# Mutations in a minibinder against RecX

The target is regulatory protein RecX from Saccharophagus degradans.

Target sequence: MDYPSVKNAALGLLARREHSEYELRTKLKQKFPVDEELLNTLVGELVGLNYLSDERFAEMYVRVRQSKGFGRERVMRDLQEKGISSELASNCIEQIDTWLETATHVWQKKFGVPAEDYKSRMKQMQFLRYRGFTHQEAERVVAGCTFE

Starting binder: DDEEGTSEEDEALVIRFAEMANKLLEDEEELEKVIKALRRNKSLLIIVAKKDQRPAKILAELVDQ

Predicted starting complex, target first:
């Protein structure tokens, strides 16, 4: 495949949403028989144009996943799978101070009723942990929401 | 000519694209229709640019090809 065709495909992906460098490379390799030299040149051009940015991707990803009710531990794993460094992923996640509010909203949607005994409390805890909220966040929500 | 929509339909399509940008992680299959609408009326790029200059610059480049 020639460079302009691969670049147009990349521009189409980036016009819709942010991508990580890893995600973009992966999609282009799946669609075109490209080598690493072409991908390195293309990715370098797109970064230089500020069309492609791991930082912007991570910031967008965290926002979108949080809005869908996922907790910080789940988002960390997802970002690492998209090729985002642990340092960048942690920075993006730690800039948000509404994780507890998100856990509360998820709890309200799923349960909405205070836990009345230990078994119910553990069930509510397990659900929030499965969504990727920390033990401390889940504990505070289940304990706090019993009084709301 | 591949006239598949009215000027009003093109505008609605570009508005929807701009509203959905960066709100979903799934790939969307409507980009070609958006590019065609923008080729028919480049002034619609303003709708995208008011939301975010980056995708507007990228779309302008795609439209000129």
């Amino acid at each position: 495949m020639d460079y302009p065709s691969v670049k147009n495909a990349a521009l189409g992906l980036l016009a819709r949403r942010e991508h990580s460098e890893y995600e973009l490379r992966t999609k282009l390799k799946q669609k075109f028989p490209v080598d690493e030299e072409l991908l390195n040149t293309l990715v370098g051009e797109l970064v230089g144009l500020n069309y492609l940015s791991d930082e912007r991707f991570a910031e967008m990803y965290v926002r979108v996943r949080q809005s869908k009710g996922f907790g910080r531990e789940r988002v960390m794993r997802d970002l690492q799978e998209k090729g985002i460094s642990s340092e960048l992923a942690s920075n993006c996640i730690e800039q948000i101070d509404t994780w507890l509010e998100t856990a509360t909203h998820v709890w309200q949607k799923k349960f909405g009723v205070p836990a009345e005994d230990y078994k119910s409390r553990m069930k509510q805890m397990q659900f929030l942990r499965y969504r990727g909220f920390t033990h401390q966040e889940a504990e505070r929500v289940v304990a706090g929401c019993t009084f709301e | 000519d591949d006239e598949e929509g009215t000027s009003e339909e093109d505008e609605a399509l570009v508005i929807r694209f701009a509203e959905m940008a960066n709100k979903l992680l799934e790939d969307e299959e409507e980009l070609e229709k958006v590019i065609k609408a923008l080729r028919r009326n480049k002034s619609l790029l303003i709708i995208v640019a008011k939301k975010d200059q980056r995708p507007a610059k990228i779309l302008a480049e795609l439209v000129d090809q």

Every structure and binding outcome here is computed, and none comes from measurement.

## Phe17Trp/Leu25Gly

In the starting binder, Phe17 rests on target Arg16, while loop residue Leu25 contacts target Met60, Tyr61, Val64 and Arg65 and hydrogen-bonds through its backbone to Arg17. The predicted effect of Phe17Trp/Leu25Gly is favorable for binding, and it becomes the current lead.

Trp17 covers target Ala15 and Arg16. Gly25 makes little contact, but binder Leu24 takes over target Met60 and Val64, and binder Glu26 pairs with target Arg17. Glycine may let the loop rearrange, although neither mutation is tested alone.

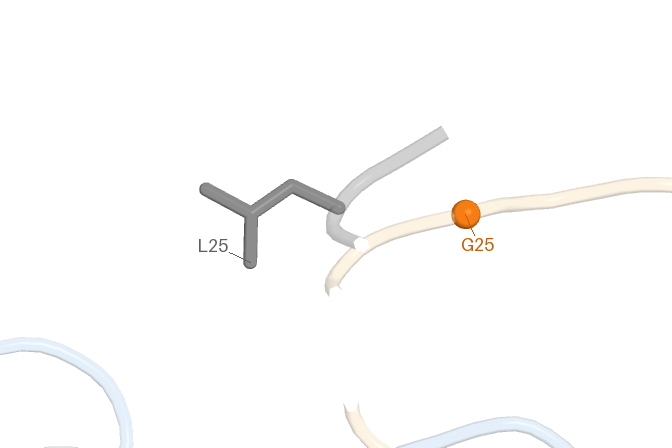
Leu25Gly, with no target residue near enough to draw; close-ups show old side chains in gray, new ones in orange and target residues in blue. Dashes in these pictures mark polar contacts in a single prediction; the discussion ignores those that don't recur across predictions.

## Arg54Leu/Ile58Trp

Here Arg54Leu/Ile58Trp is examined in binder helix 4. Arg54 forms a salt bridge with target Glu18 and hydrogen-bonds to the Leu14 and Tyr51 backbones; Ile58 sits against target Leu11, Leu14, Ala15 and Tyr51. Predicted binding is greatly diminished, and the current lead stands.

No reliable complex emerges. Lost polar bonds or crowding by tryptophan could be responsible.

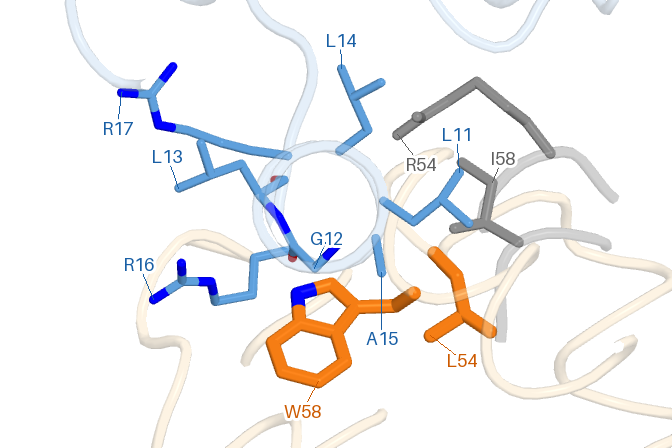
Arg54Leu/Ile58Trp, overlaid on the earlier pose, with target Leu11 through Arg17.

## Asn22Tyr

Binder loop residue Asn22 hydrogen-bonds with the backbones of target Arg16 and Glu18. What Asn22Tyr does to predicted binding, relative to the current lead, is reduce it, and the mutation is dropped.

Tyr22 lies against target Arg17 and Met60 without either bond, and binder Arg54 loses its bond to target Tyr51. The new packing apparently fails to compensate.

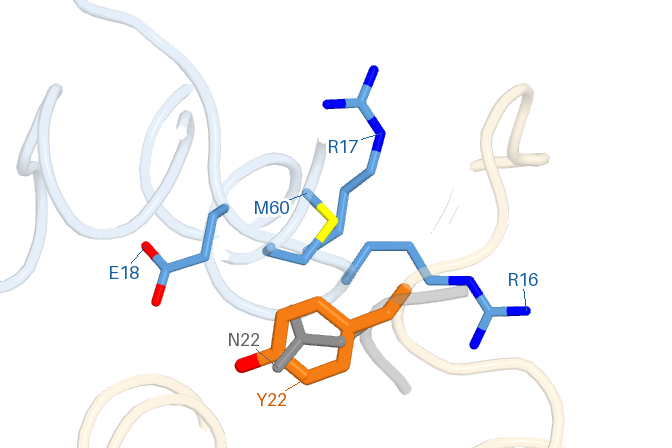
Asn22Tyr with target Arg16, Arg17, Glu18 and Met60.

## Leu59Ser

Leu59, in binder helix 4, contacts target Ala15. The predicted effect of Leu59Ser is strongly unfavorable, and it is not kept.

The binder cannot be placed with confidence. Small, polar serine probably removes nonpolar cover from Ala15 and may also loosen the binder's own fold.

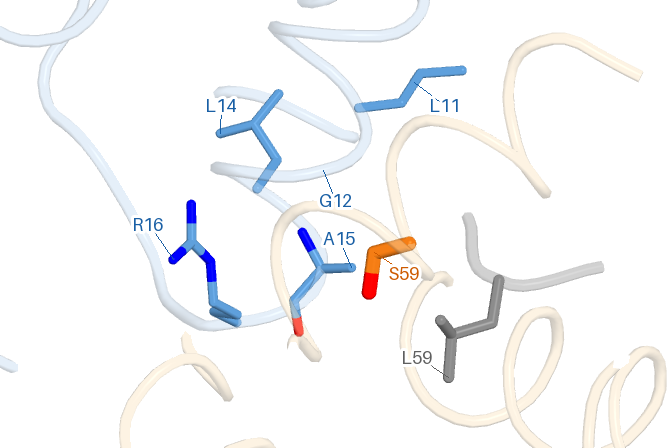
Leu59Ser, overlaid on the earlier pose, near target Leu14, Ala15 and Arg16.

## Asp27Tyr/Gln65Thr

Here Asp27Tyr/Gln65Thr is examined. Binder loop residue Asp27 grazes target Arg16, and terminal Gln65 hydrogen-bonds to target Asn8. Modelled binding is sharply diminished, so the current lead remains.

The variant has no dependable pose, and the sparse original contacts do not explain so large a loss.

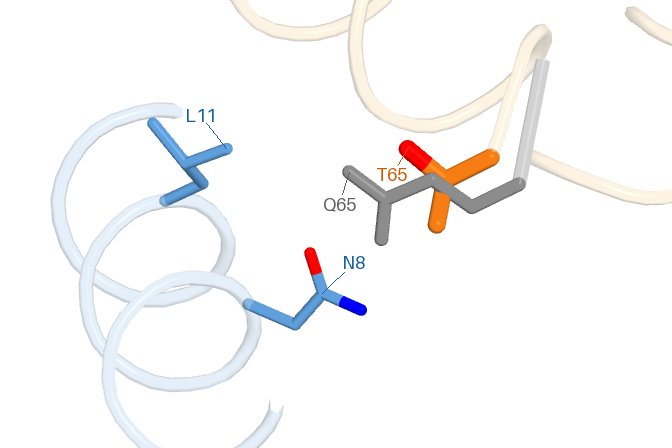
Gln65Thr with target Asn8 and Leu11.

## Leu24Tyr

Binder loop residue Leu24 rests on target Met60 and Val64. Leu24Tyr does essentially nothing to predicted binding and is not adopted.

Tyr24 instead contacts target Arg17 and Tyr61 and hydrogen-bonds to Lys82, while binder Asn22 loses its bond to target Glu18. Gains and losses plausibly cancel.

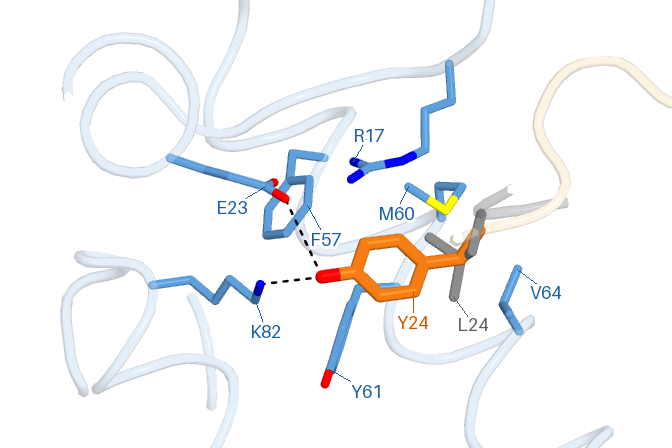
Leu24Tyr with target Arg17, Met60, Tyr61, Val64 and Lys82.

## Glu28Arg/Leu31Ala/Ile58Lys

In binder helix 2, Glu28 pairs with target Lys31 and Leu31 covers target Gly12; binder Ile58 occupies the patch around target Leu11 and Leu14. The computed effect of Glu28Arg/Leu31Ala/Ile58Lys is highly unfavorable, and it is discarded.

No credible binding arrangement results. Charge reversal, reduced packing and lysine on a nonpolar surface could each contribute.

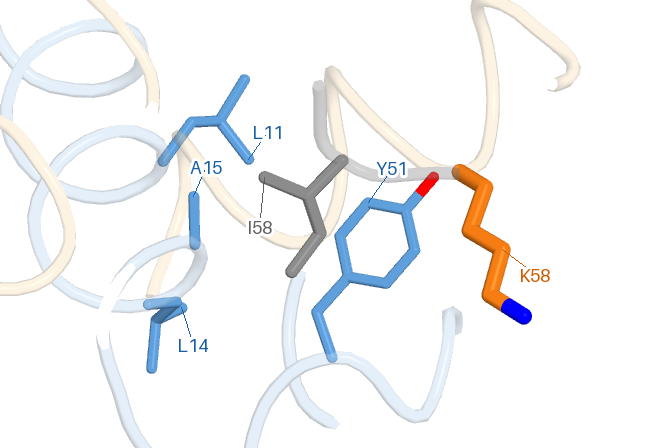
Ile58Lys, overlaid on the earlier pose, with target Leu11, Leu14, Ala15 and Tyr51.

## Glu26Val/Pro55Arg/Asp64Asn

Here Glu26Val/Pro55Arg/Asp64Asn is examined. Binder loop residue Glu26 pairs with target Arg17 and Lys27 but lies near like-charged Glu23. In helix 4, Pro55 brushes target Ala15 and Asp64 has no persistent contact. Predicted binding is enhanced, giving a new current lead.

Val26 packs against target Arg16 and bonds to it through its own backbone, Arg55 hydrogen-bonds to the target Ala15 backbone, and Asn64 stays unengaged. These contacts may outweigh the lost salt bridges and binder Asn22's lost hydrogen bonds, but no single mutation can be credited.

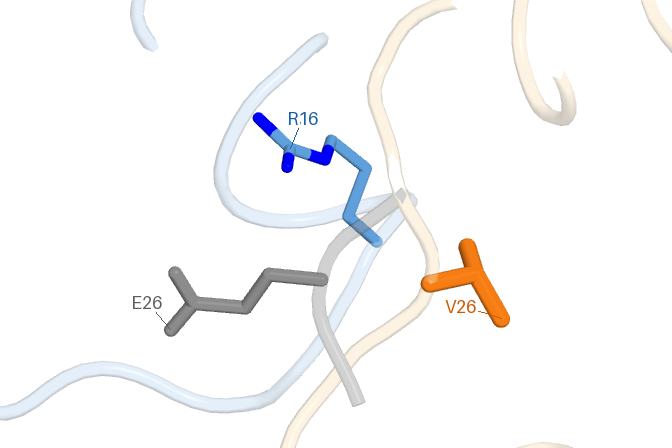
Glu26Val with target Arg16, the old binder overlaid on the new pose.

## Asn22Gln/Glu28Met

Binder Asn22 now only skims target Glu18 and Met60, as binder Glu28 does target Arg16. What Asn22Gln/Glu28Met does to expected binding is reduce it, and it is set aside.

Gln22 makes no lasting contact, while Met28 leans on target Arg16. These contacts leave the decline unexplained.

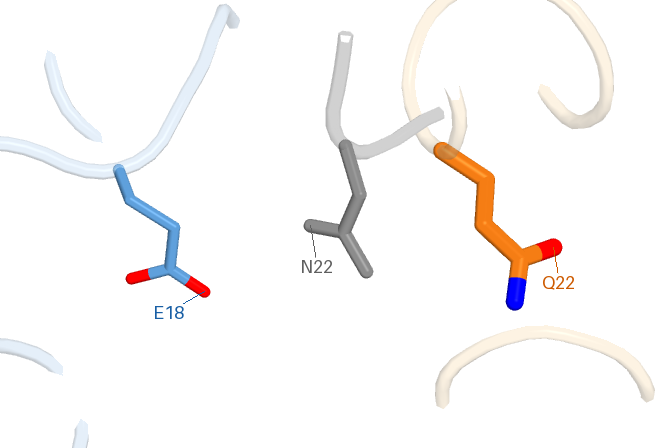
Asn22Gln with target Glu18.

## Ile58Tyr/Gln65Trp

Binder Ile58 contacts target Leu11, Leu14, Ala15 and Tyr51, and Gln65 rests on target Asn8. The predicted effect of Ile58Tyr/Gln65Trp is unfavorable, leaving the current lead in place.

Tyr58 hydrogen-bonds to the target Leu14 backbone but leaves Leu11, while Trp65 stays on Asn8. Binder Arg55 loses its bond to target Ala15. The patch may fit isoleucine better than an aromatic ring, though Trp65 could also contribute.

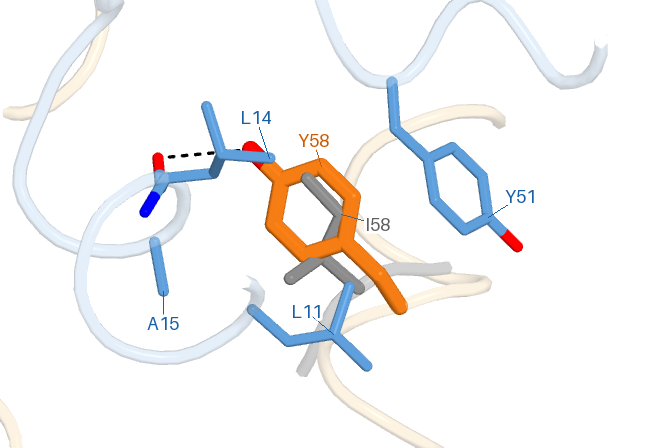
Ile58Tyr with target Leu11, Leu14, Ala15 and Tyr51.

## Leu24Glu/Asp27Ser

Here Leu24Glu/Asp27Ser is examined in the binder loop. Leu24 contacts target Met60, Tyr61 and Val64, with a backbone bond to Arg17; Asp27 grazes target Arg16. Modelled binding is enhanced, and both mutations are carried forward.

Glu24 lightly touches target Arg17 and Lys68, and Ser27 remains marginal. Binder Val26 gains a backbone-to-backbone hydrogen bond with target Arg16, suggesting a better-seated loop.

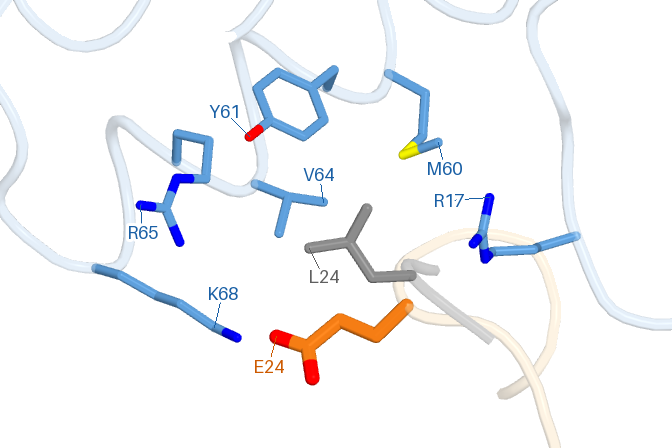
Leu24Glu with target Arg17, Met60, Tyr61, Val64 and Lys68.

## Asn22Gly/Lys23Val/Gln65Asn

Binder Asn22 brushes target Met60, Lys23 brushes target Met60 and Val64, and Gln65 just reaches target Asn8. Relative to the current lead, Asn22Gly/Lys23Val/Gln65Asn does essentially nothing to predicted binding and is not retained.

Gly22 is unengaged, Val23 skims target Val64, and Asn65 hydrogen-bonds to target Asn8. These side chains seem peripheral in this pose.

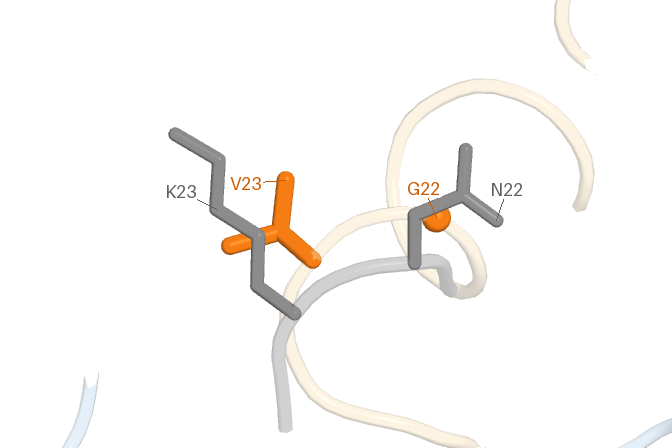
Asn22Gly/Lys23Val, with no target residue near enough to draw.

## Glu4Pro

Glu4, in binder helix 1, has no stable target contact. The computed effect of Glu4Pro is neutral, and the current lead is unchanged.

Pro4 is equally unengaged. Proline is probably tolerated this close to the start of the chain.

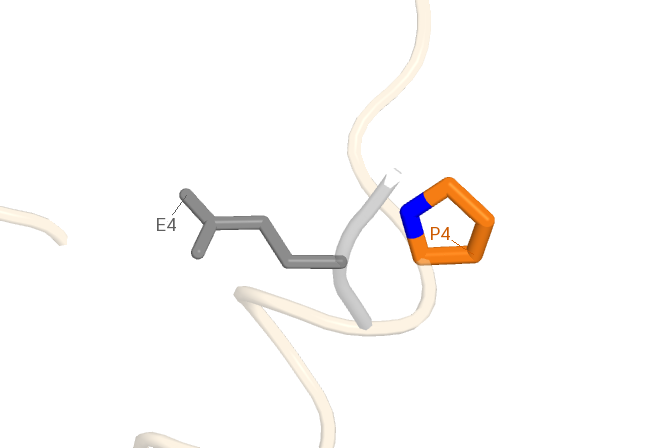
Glu4Pro, the old binder overlaid on the new pose, with no target residue nearby.

## Lys23Ile/Glu28Tyr/Glu61Phe

Here Lys23Ile/Glu28Tyr/Glu61Phe is examined. Binder Lys23 grazes target Met60 and Val64, and Glu28 grazes target Arg16. Glu61, in helix 4, pairs with target Lys7, contacts Leu11 and hydrogen-bonds to Tyr51. Predicted binding is diminished, and the variant is dropped.

Ile23 packs against target Phe57, Met60, Tyr61 and Val64, Tyr28 stays marginal, and Phe61 retains only target Leu11. Losing Glu61's polar contacts may outweigh the added packing.

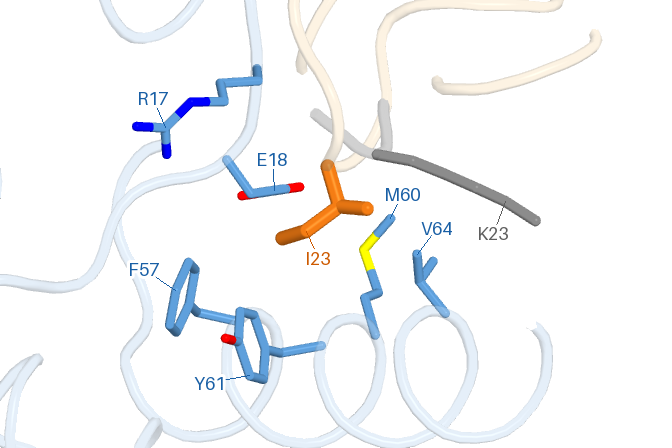
Lys23Ile with target Phe57, Met60, Tyr61 and Val64, the old binder overlaid on the new pose.

## Leu31Ile/Arg54Phe/Gln65Asn

Binder Leu31 covers target Gly12, Ala15 and Arg16; Arg54 lies along target Asn50, Tyr51 and Arg56; Gln65 skims target Asn8. What Leu31Ile/Arg54Phe/Gln65Asn does to predicted binding is reduce it severely, and it is rejected.

No trustworthy pose is found. Because Asn65 appeared in a neutral variant, the altered branching at 31 or the loss of arginine at 54 is the likelier cause.

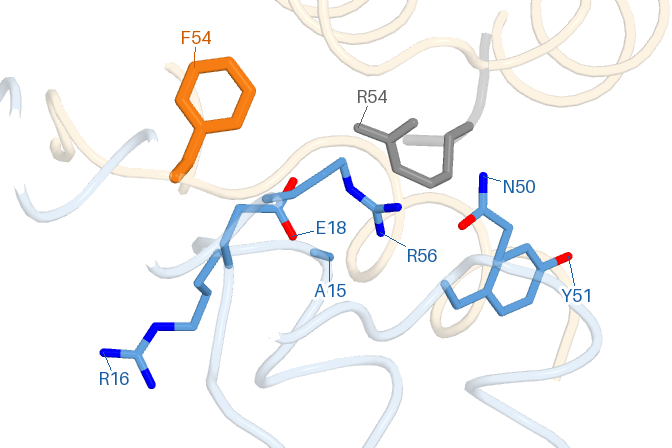
Arg54Phe, overlaid on the earlier pose, with target Glu18, Asn50, Tyr51 and Arg56.

## Trp17Leu

Trp17, in binder helix 1, now makes only glancing contact with target Ala15. The predicted effect of Trp17Leu is strongly favorable, making it the current lead.

Leu17 touches Ala15 just as lightly. However, binder Arg55 gains packing on target Ala15 and a bond to the Leu14 backbone, while binder Glu61 loses its salt bridge with target Lys7. The smaller side chain may act indirectly, letting helix 4 settle differently.

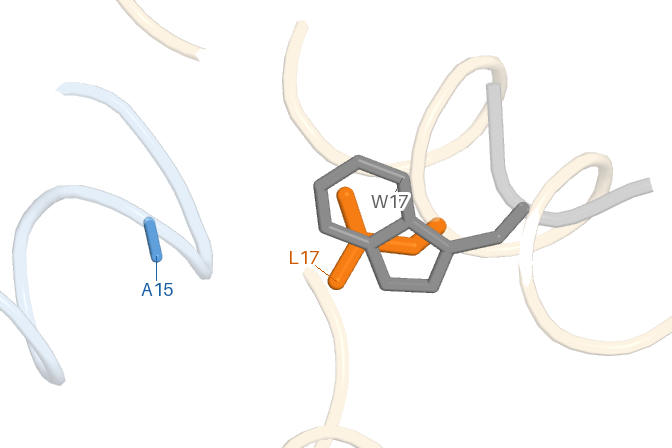
Trp17Leu with target Ala15.

## Glu24Ser/Gly25Leu/Ser27Asp

Here Glu24Ser/Gly25Leu/Ser27Asp is examined. Binder Glu24 now rests on target Val64 and forms a salt bridge with Lys68; Gly25 brushes target Arg16 and Arg17, and Ser27 brushes Arg16. Expected binding is diminished, so the current lead holds.

The new side chains make little or no contact, and binder Val26 stops packing on target Arg16. The lost salt bridge and a reshaped loop are plausible causes.

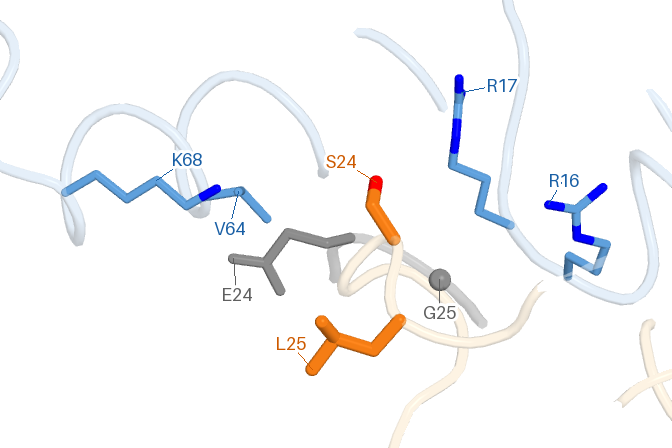
Glu24Ser/Gly25Leu with target Arg16, Arg17, Val64 and Lys68.

## Glu24Ala/Leu62Tyr

Binder Glu24 engages target Val64 and Lys68, and Leu62, in helix 4, contacts target Leu11. What Glu24Ala/Leu62Tyr does to modelled binding is reduce it greatly, and it is not kept.

Ala24 only grazes target Arg17 and Val64, while Tyr62 spreads over target Asn8, Leu11 and Gly12. The missing salt bridge or the ring's bulk may cost more than the wider contact returns.

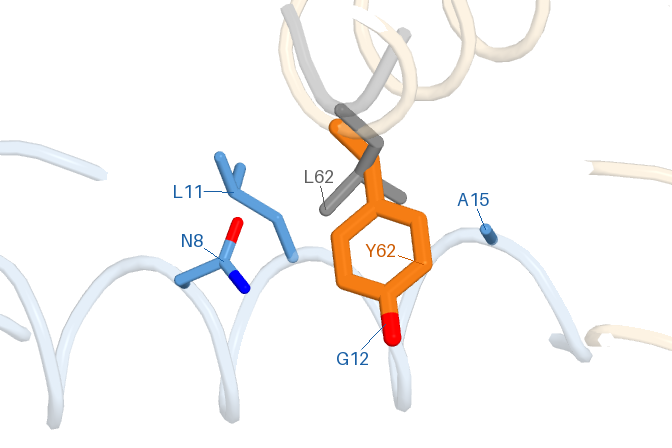
Leu62Tyr with target Asn8, Leu11, Gly12 and Ala15.

## Phe17Leu/Leu24Glu/Leu25Gly/Glu26Val/Asp27Ser/Pro55Arg/Asp64Asn

The best design overall is the Trp17Leu variant, which carries these net mutations. Its interface is confidently modelled, and its predicted binding is far better than that of the start.

Final binder: DDEEGTSEEDEALVIRLAEMANKEGVSEEELEKVIKALRRNKSLLIIVAKKDQRRAKILAELVNQ

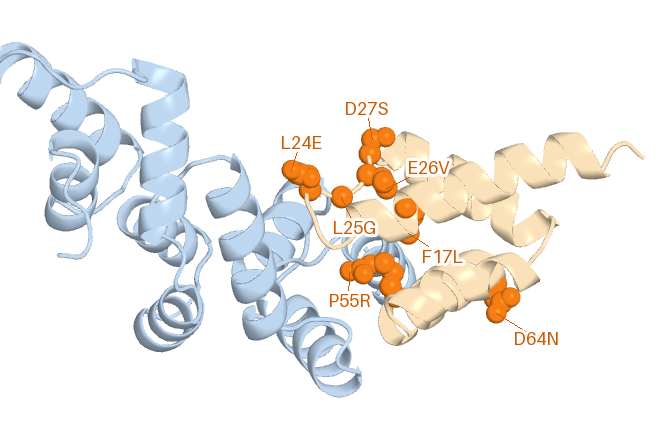
The final complex, with the target pale blue, the binder pale orange and side chains that differ from the start as orange spheres.

The predictions favor aliphatic side chains at binder positions 31, 58, 59 and 62, covering the target surface formed by Leu11, Gly12, Leu14, Ala15 and Tyr51. Leu59 has the most direct support, since the others change only in combination. Around this core, they favor long polar side chains: Arg55 bonds to the target Leu14 and Ala15 backbones and pairs with Glu18, Arg54 bonds to the target Asn50 backbone, and Glu61 bonds to target Tyr51.

In the binder loop, the favored combination is Glu24 facing target Lys68, glycine at 25, and Val26 with its backbone bonded to target Arg16. At binder position 17, leucine is much preferred to tryptophan.

The predictions disfavor serine at binder position 59 and variants carrying lysine at 58, nonpolar replacements at 54, or aromatic rings at 58, 61 or 62. Extra nonpolar contact around target Met60 and Val64 brings no consistent predicted gain.